Target, an ArsR family transcriptional regulator: MSGSDQLSAVFSALADPTRRAILAELADRDATVTELTAPLPISMPAVSRHLKALERAGLISRTRSGKLRMSRIEAAPLREAADWIERYRRFWDTSLTRLDAHLAAVQAAGRPTDRTTHGPAIPDRESPTKAHDKEN

Starting nanobody (the binder), numbered sequentially along its chain: QVQLVESGGGLVQAEGSLRLSCLVSGDTSGYLSMGWYRQAPGKQREFVARIDRDGEAAYADSVRGRFTISKDNSKKTLYLQMGSLQPEDTAVYYCRLLTYLSYWGQGTQVTVSS

This is the structural model for those sequences.
């Protein structure tokens, strides 16, 4: 049962916006460290450290293409993290109103201007509508 | 949803100049950089230039000194000023926004005739 150690490594690696951007690049194509560094406002040694962290989490692997070492995204640990998040689906998916919510989304099929982002619950304790928590 | 729309491509004589624009719409919060790439027929897409949130720019060696990247945050527009153009600069030019996802424009053709 060591899946929890792997799951922790995955979430820890994903908590960094630069590592998420590196994964976005690798979702498009395999890449060398030089290619990954070019669009980023950080140094190549810093990118190398990020790649090591992603590799330790199992989110990338290295392959050889001629003399070049290519980084490649590995999807299996991402699926494990997604499965864990899915366990909490009941907090944003109620059986009594689920059909109505789905129909409303479909009827706004021109893709409502409200995001394609994560359906996951907005942590209610955060952010703009928490007027109560702002002032003592 | 982020959308990127390039414009300003066209046919230009060697040693000429051209300015590309990329209009960015949608939620760009948290982006790391914006940039330009290009792809010539039969070649892989290659990096041209980037600009980060602080306005610092970086260029591929092949365009350094001839191209200038800039942005106007109020107009949500990224620019690439291309000078001293050569036939080797002929390509489709793509605008890119890098966040935790990678967003690309549809591309604009630049053709440099000799």

Every structure and outcome here comes from computer prediction, with nothing measured in an assay.

## Design 1

Q: If L32F/R96L were made in the starting nanobody, would binding to the target suffer?

A: Yes, binding is predicted to suffer. Binder Leu32 in CDR1 becomes aromatic, and Arg96 in CDR3 loses its charge. Neither design settles into a reliable pose, so contacts cannot explain the drop. The starting design remains the running best.

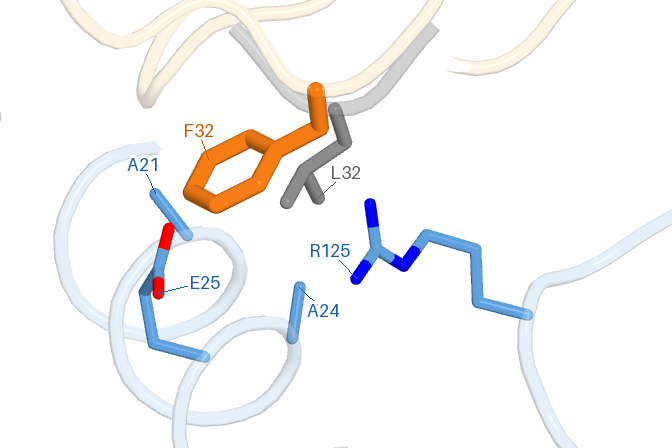
L32F near target Ala21, Ala24 and Glu25, with the old binder overlaid on the new pose (old side chain gray, new orange, target blue). The close-ups each come from a single predicted structure, whose polar contacts are dashed; a bond that most other predictions lack is treated as absent in the text.

## Design 2

Q: Can I order S33R/L101I without worrying about losing binding?

A: No, predicted binding drops. A long, charged side chain replaces binder Ser33 in CDR1, while Leu101 in CDR3 changes only its branching. The placement is again too uncertain to interpret, and both mutations are dropped.

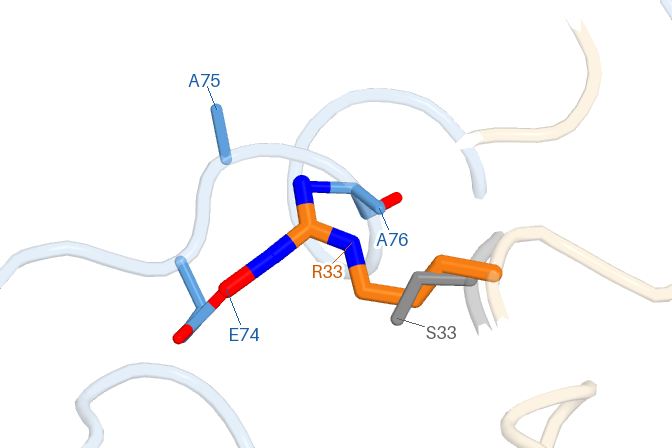
S33R near target Glu74, Ala75 and Ala76, with the old binder overlaid on the new pose.

## Design 3

Q: True or false: R96I/S102I makes the nanobody a weaker binder.

A: True, it is predicted to be weaker. Two polar CDR3 residues turn hydrophobic, still without a dependable pose to show why this hurts. The running best is unchanged.

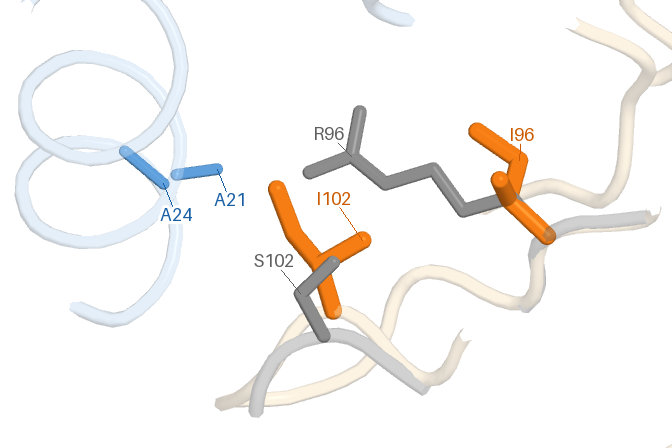
R96I/S102I near target Ala21 and Ala24, with the old binder overlaid on the new pose.

## Design 4

Q: If the binder carried Y100D, would its binding get stronger?

A: Yes, much stronger in the prediction. With tyrosine at this CDR3 position there was no clear pose. Now binder Asp100 rests against Arg20, on a target helix, and forms a salt bridge with it. This charge pair, which tyrosine cannot supply, probably anchors the loop. Y100D becomes the running best.

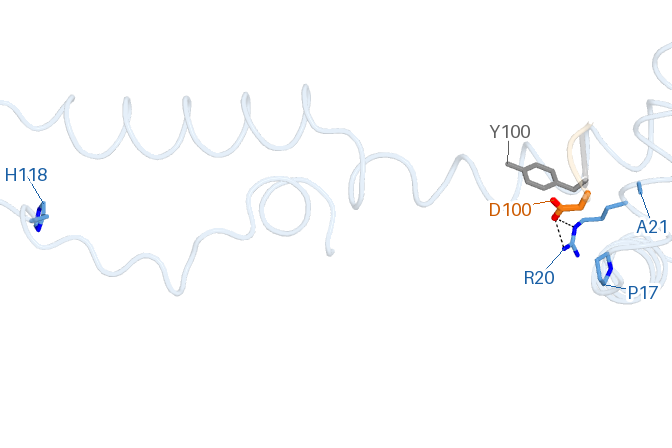
Y100D with target Pro17, Arg20 and Ala21.

## Design 5

Q: Is the S33V variant worth pursuing for binding?

A: No, it is expected to bind worse. Binder Ser33 hydrogen-bonds to the backbone of Pro39 in a target loop. Valine has no hydroxyl and leans on target Pro41 instead. Binder Arg50 also reaches Pro41 but leaves Leu40, binder Leu98 leaves Pro39, and binder Arg45 loses its salt bridge to target Asp28. The new packing apparently cannot repay these losses, and Ser33 stays.

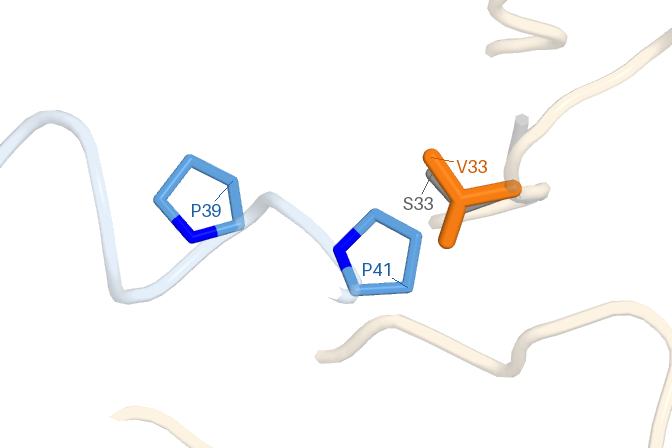
S33V with target Pro39 and Pro41, with the old binder overlaid on the new pose.

## Design 6

Q: Does S33E/D100L bind the target less or more avidly than the running best?

A: Far less avidly, by prediction. The pair removes both the serine that bonds to target Pro39 and the aspartate that pairs with target Arg20, and the pose becomes unreliable. Leucine cannot form a salt bridge, and glutamate cannot normally donate a hydrogen bond. Either mutation could be responsible, and neither is kept.

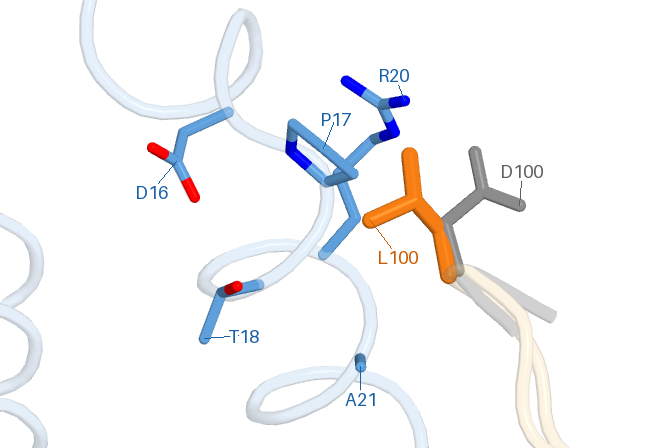
D100L near target Pro17, Arg20 and Ala21, with the variant overlaid on the earlier pose.

## Design 7

Q: If E56D/T99G were made, would binding suffer?

A: No, predicted binding actually improves. Binder position 56 in CDR2 makes no lasting target contact either way. In CDR3, Thr99 grazed target Ala21, whereas Gly99 brushes Arg20, Ala21 and Ala24. Binder Trp104 gains a hydrogen bond to target Asp28 and Arg50 gains packing on Pro41, while the Arg45–Asp28 salt bridge and binder Leu98's contact with Leu40 disappear.

Glycine may let the loop lie closer to the helix, though its effect is not separated from that of E56D. Both join the running best.

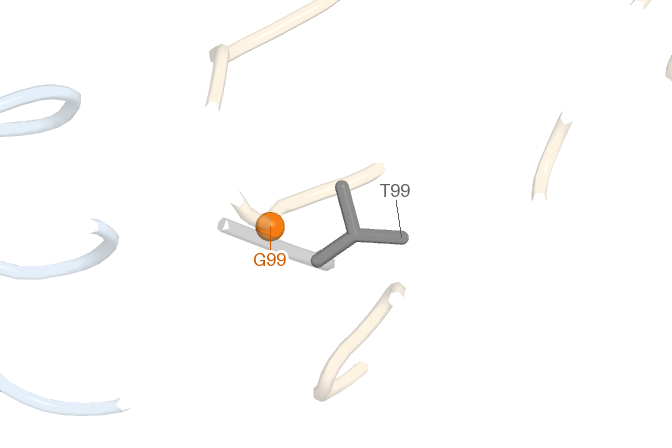
T99G, with no target residue close enough to be drawn.

## Design 8

Q: Can I order S33H without worrying about losing binding?

A: No, predicted binding falls sharply. The serine that bonded to the backbone of target Pro39 is gone, and no trustworthy pose remains. Histidine can also donate hydrogen bonds, so the likely trouble is the size and geometry of its ring. Ser33 is retained.

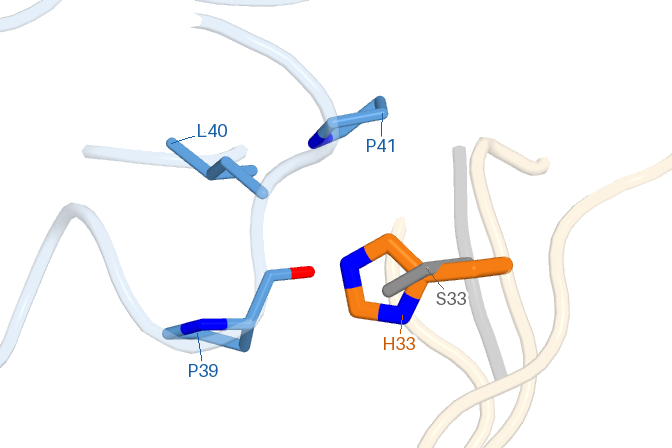
S33H with target Pro39, Leu40 and Pro41.

## Design 9

Q: True or false: L101W/S102Y makes the nanobody a weaker binder.

A: True, according to the prediction. Binder Leu101 only skimmed target Ala24, while Trp101 presses on Ala24 and Ala27. Tyr102 keeps serine's contact with Ala24 but merely lies against target Asp28, where serine made a hydrogen bond. Binder Trp104 loses its bond to Asp28 too, although Leu98 regains Leu40. Added bulk seems a poor trade for these polar contacts, and the running best stands.

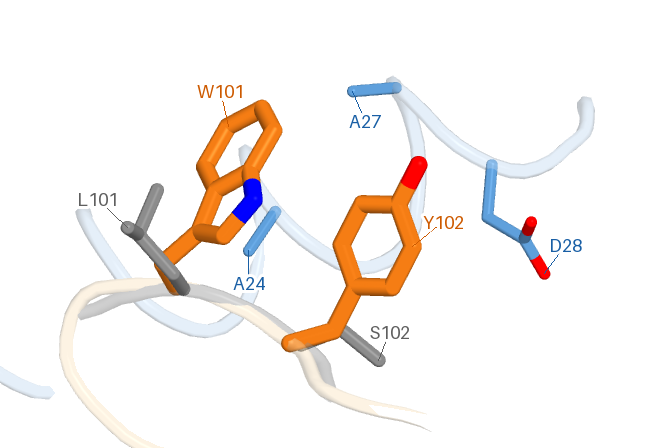
L101W/S102Y with target Ala24, Ala27 and Asp28, with the old binder overlaid on the new pose.

## Design 10

Q: If the binder carried L98V/S102D, would its binding get stronger?

A: No, it is predicted to weaken instead. Binder Leu98 sits against both target Ala21 and Pro39, while the shorter valine only grazes these and Leu40. Asp102 still touches target Ala24 but puts a negative charge beside Asp28 in place of a hydrogen bond. The pose shifts, and binder Trp104 also lets go of Asp28. Looser packing and repulsion may both contribute, and neither mutation is kept.

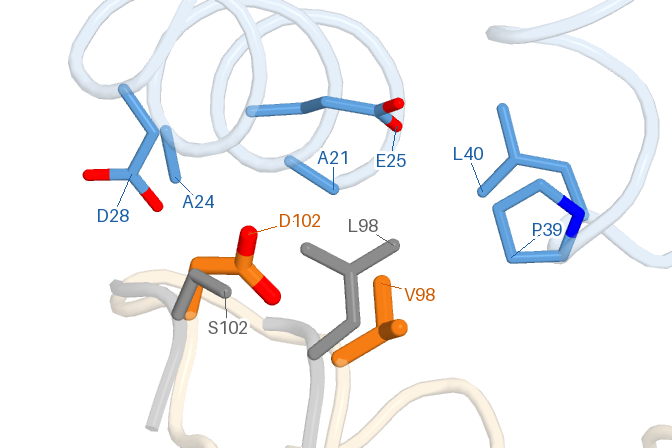
L98V/S102D with target Ala21, Ala24, Asp28 and Pro39.

## Design 11

Q: Is the R50W/G99F variant worth pursuing for binding?

A: No, it is expected to bind far worse. Binder Arg50 in CDR2 hydrogen-bonds to the backbone of target Ala38 and Leu40 and lies along Pro39, Leu40 and Pro41. Tryptophan is unlikely to copy that arrangement, and Phe99 may crowd the helix that glycine just brushed. With no reliable pose left, the causes cannot be separated. The running best stays.

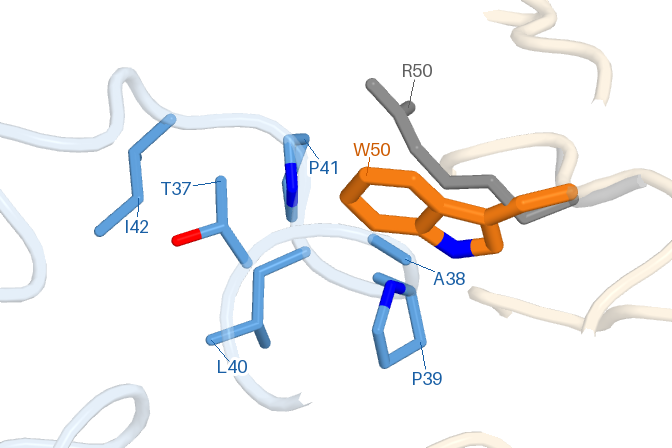
R50W near target Ala38 through Pro41, with the variant overlaid on the earlier pose.

## Design 12

Q: Does R50K/S102V bind less or more avidly than the running best?

A: Much less avidly in the model. Lys50 preserves the charge, the contact with target Pro39 and the bond to the Leu40 backbone. It loses the Ala38 bond and the packing on Leu40 and Pro41, perhaps because it lacks arginine's broad, branched tip. Val102 touches target Ala24 but cannot hydrogen-bond to Asp28. Binder Leu98 picks up Leu40, apparently too little to compensate. Both mutations are discarded.

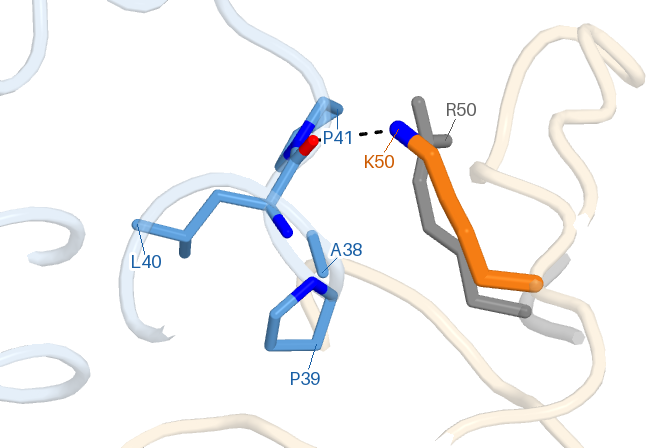
R50K with target Ala38, Pro39, Leu40 and Pro41.

## Design 13

Q: If L32I/L101F were made, would binding suffer?

A: No, binding is predicted to improve. Binder Leu32 touched target Pro17, while Ile32 touches both Pro17 and Pro41, linking the helix and the loop. Phe101, like leucine, only skims target Ala24. The extra proline contact is a plausible explanation, but neither mutation is tested alone. Both are carried into the running best.

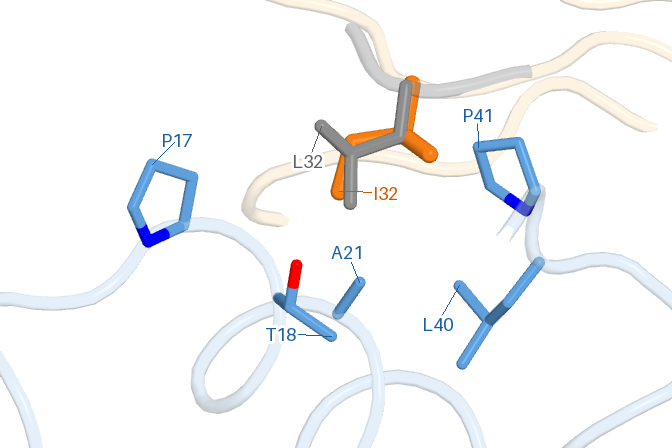
L32I with target Pro17, Ala21 and Pro41.

## Design 14

Q: Can I order A57T/R96N without worrying about losing binding?

A: Yes, predicted binding holds about steady. Binder position 57 in CDR2 stays clear of the target. Arg96 formed salt bridges with target Glu25 and Asp28, whereas Asn96 makes no persistent contact, and binder Leu98 now touches Glu25. The bridges may be worth less than they look, as is common for charges exposed to water. With no gain, the running best keeps Ala57 and Arg96.

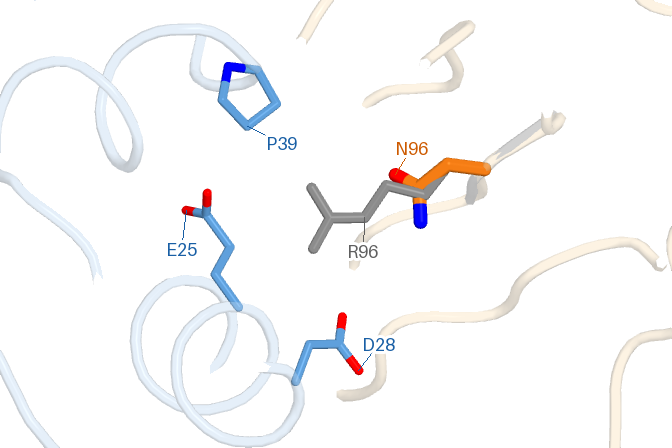
R96N with target Glu25, Asp28 and Pro39.

## Design 15

Q: True or false: I32F/G99T makes the nanobody a weaker binder.

A: True, and the predicted loss is large. Phe32 adds target Thr18, Ala21 and Leu40 to the two prolines that isoleucine touched, and binder Leu98 gains Leu40. But Thr99 grazes only Ala21, losing glycine's light contact with Arg20 and Ala24. Binder Arg50 leaves Pro41, Ser102 leaves Ala24, and Arg96 loses its bridge to Asp28. Bulk at either position may prop the interface apart, so touching more residues need not mean a better fit. Neither mutation is kept.

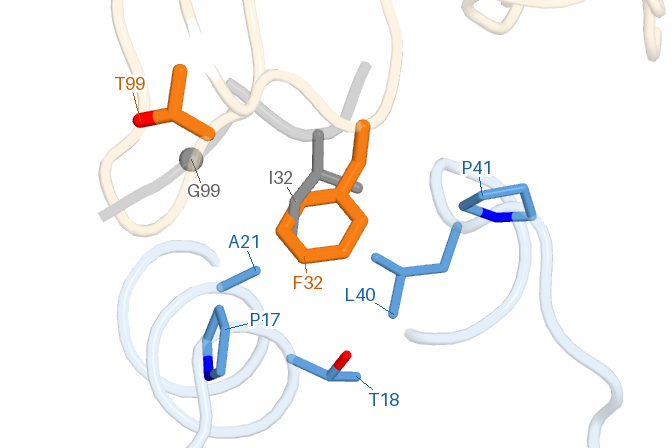
I32F/G99T with target Pro17, Thr18, Ala21, Leu40 and Pro41.

## Design 16

Q: If the binder carried S33V/R50V, would its binding get stronger?

A: No, it is expected to weaken. Val33 touches target Pro41 and Val50 touches Pro39, but the hydrogen bonds that serine and arginine made to the backbone of Ala38, Pro39 and Leu40 are gone. Binder Phe47 gains contact with Pro39 as Leu98 loses it. Hydrophobic contact again seems a poor substitute for backbone bonds, and the running best is unchanged.

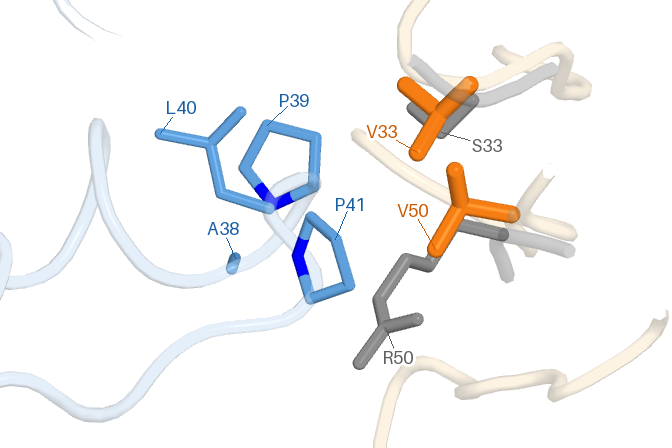
S33V/R50V with target Ala38, Pro39, Leu40 and Pro41.

## What the target wants

The best design overall is design 13, carrying L32I/E56D/T99G/Y100D/L101F. It has a confidently modelled interface and is predicted to bind far better than the start.

Final sequence: QVQLVESGGGLVQAEGSLRLSCLVSGDTSGYISMGWYRQAPGKQREFVARIDRDGDAAYADSVRGRFTISKDNSKKTLYLQMGSLQPEDTAVYYCRLLGDFSYWGQGTQVTVSS

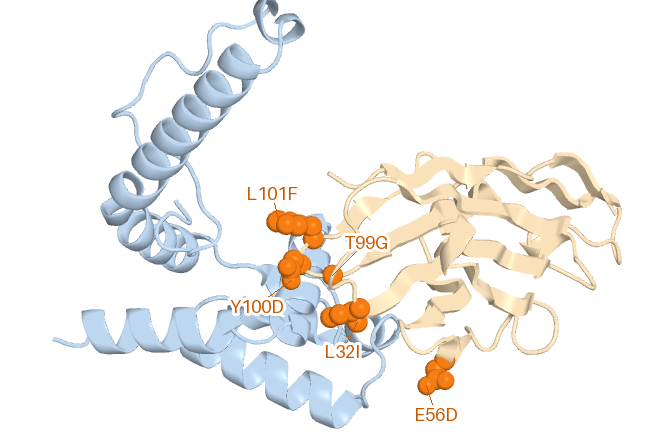
The final complex, with the target pale blue, the binder pale orange and the side chains that differ from the start as orange spheres.

Along the target's helix, the predictions favor an acidic residue facing Arg20: binder Asp100 is the one mutation shown to help by itself. Target Asp28 suits hydrogen-bond donors, here binder Ser102 and framework Trp104. Binder Arg96 pairs with Glu25 and Asp28 but appears replaceable by asparagine. Glycine at 99 seems to suit the flat stretch around target Ala21 and Ala24, while the case for Phe101 and Asp56 rests only on the pairs they arrive in.

From target Ala38 to Pro41, the predictions favor hydrogen bonds to the backbone, from a small Ser33 and a far-reaching Arg50. Medium-sized hydrophobic side chains span this loop and the helix, with binder Ile32 on Pro17 and Pro41 and Leu98 on Ala21 and Pro39. Binder Phe47 and Asp52 add packing on Ala38 and Pro41, respectively.

The predictions argue against replacing Ser33. With less certainty, since these mutations come in pairs, they also disfavor replacing Arg50 or Ser102, placing a negative charge beside target Asp28, shortening Leu98, and adding bulk at binder positions 32 and 99.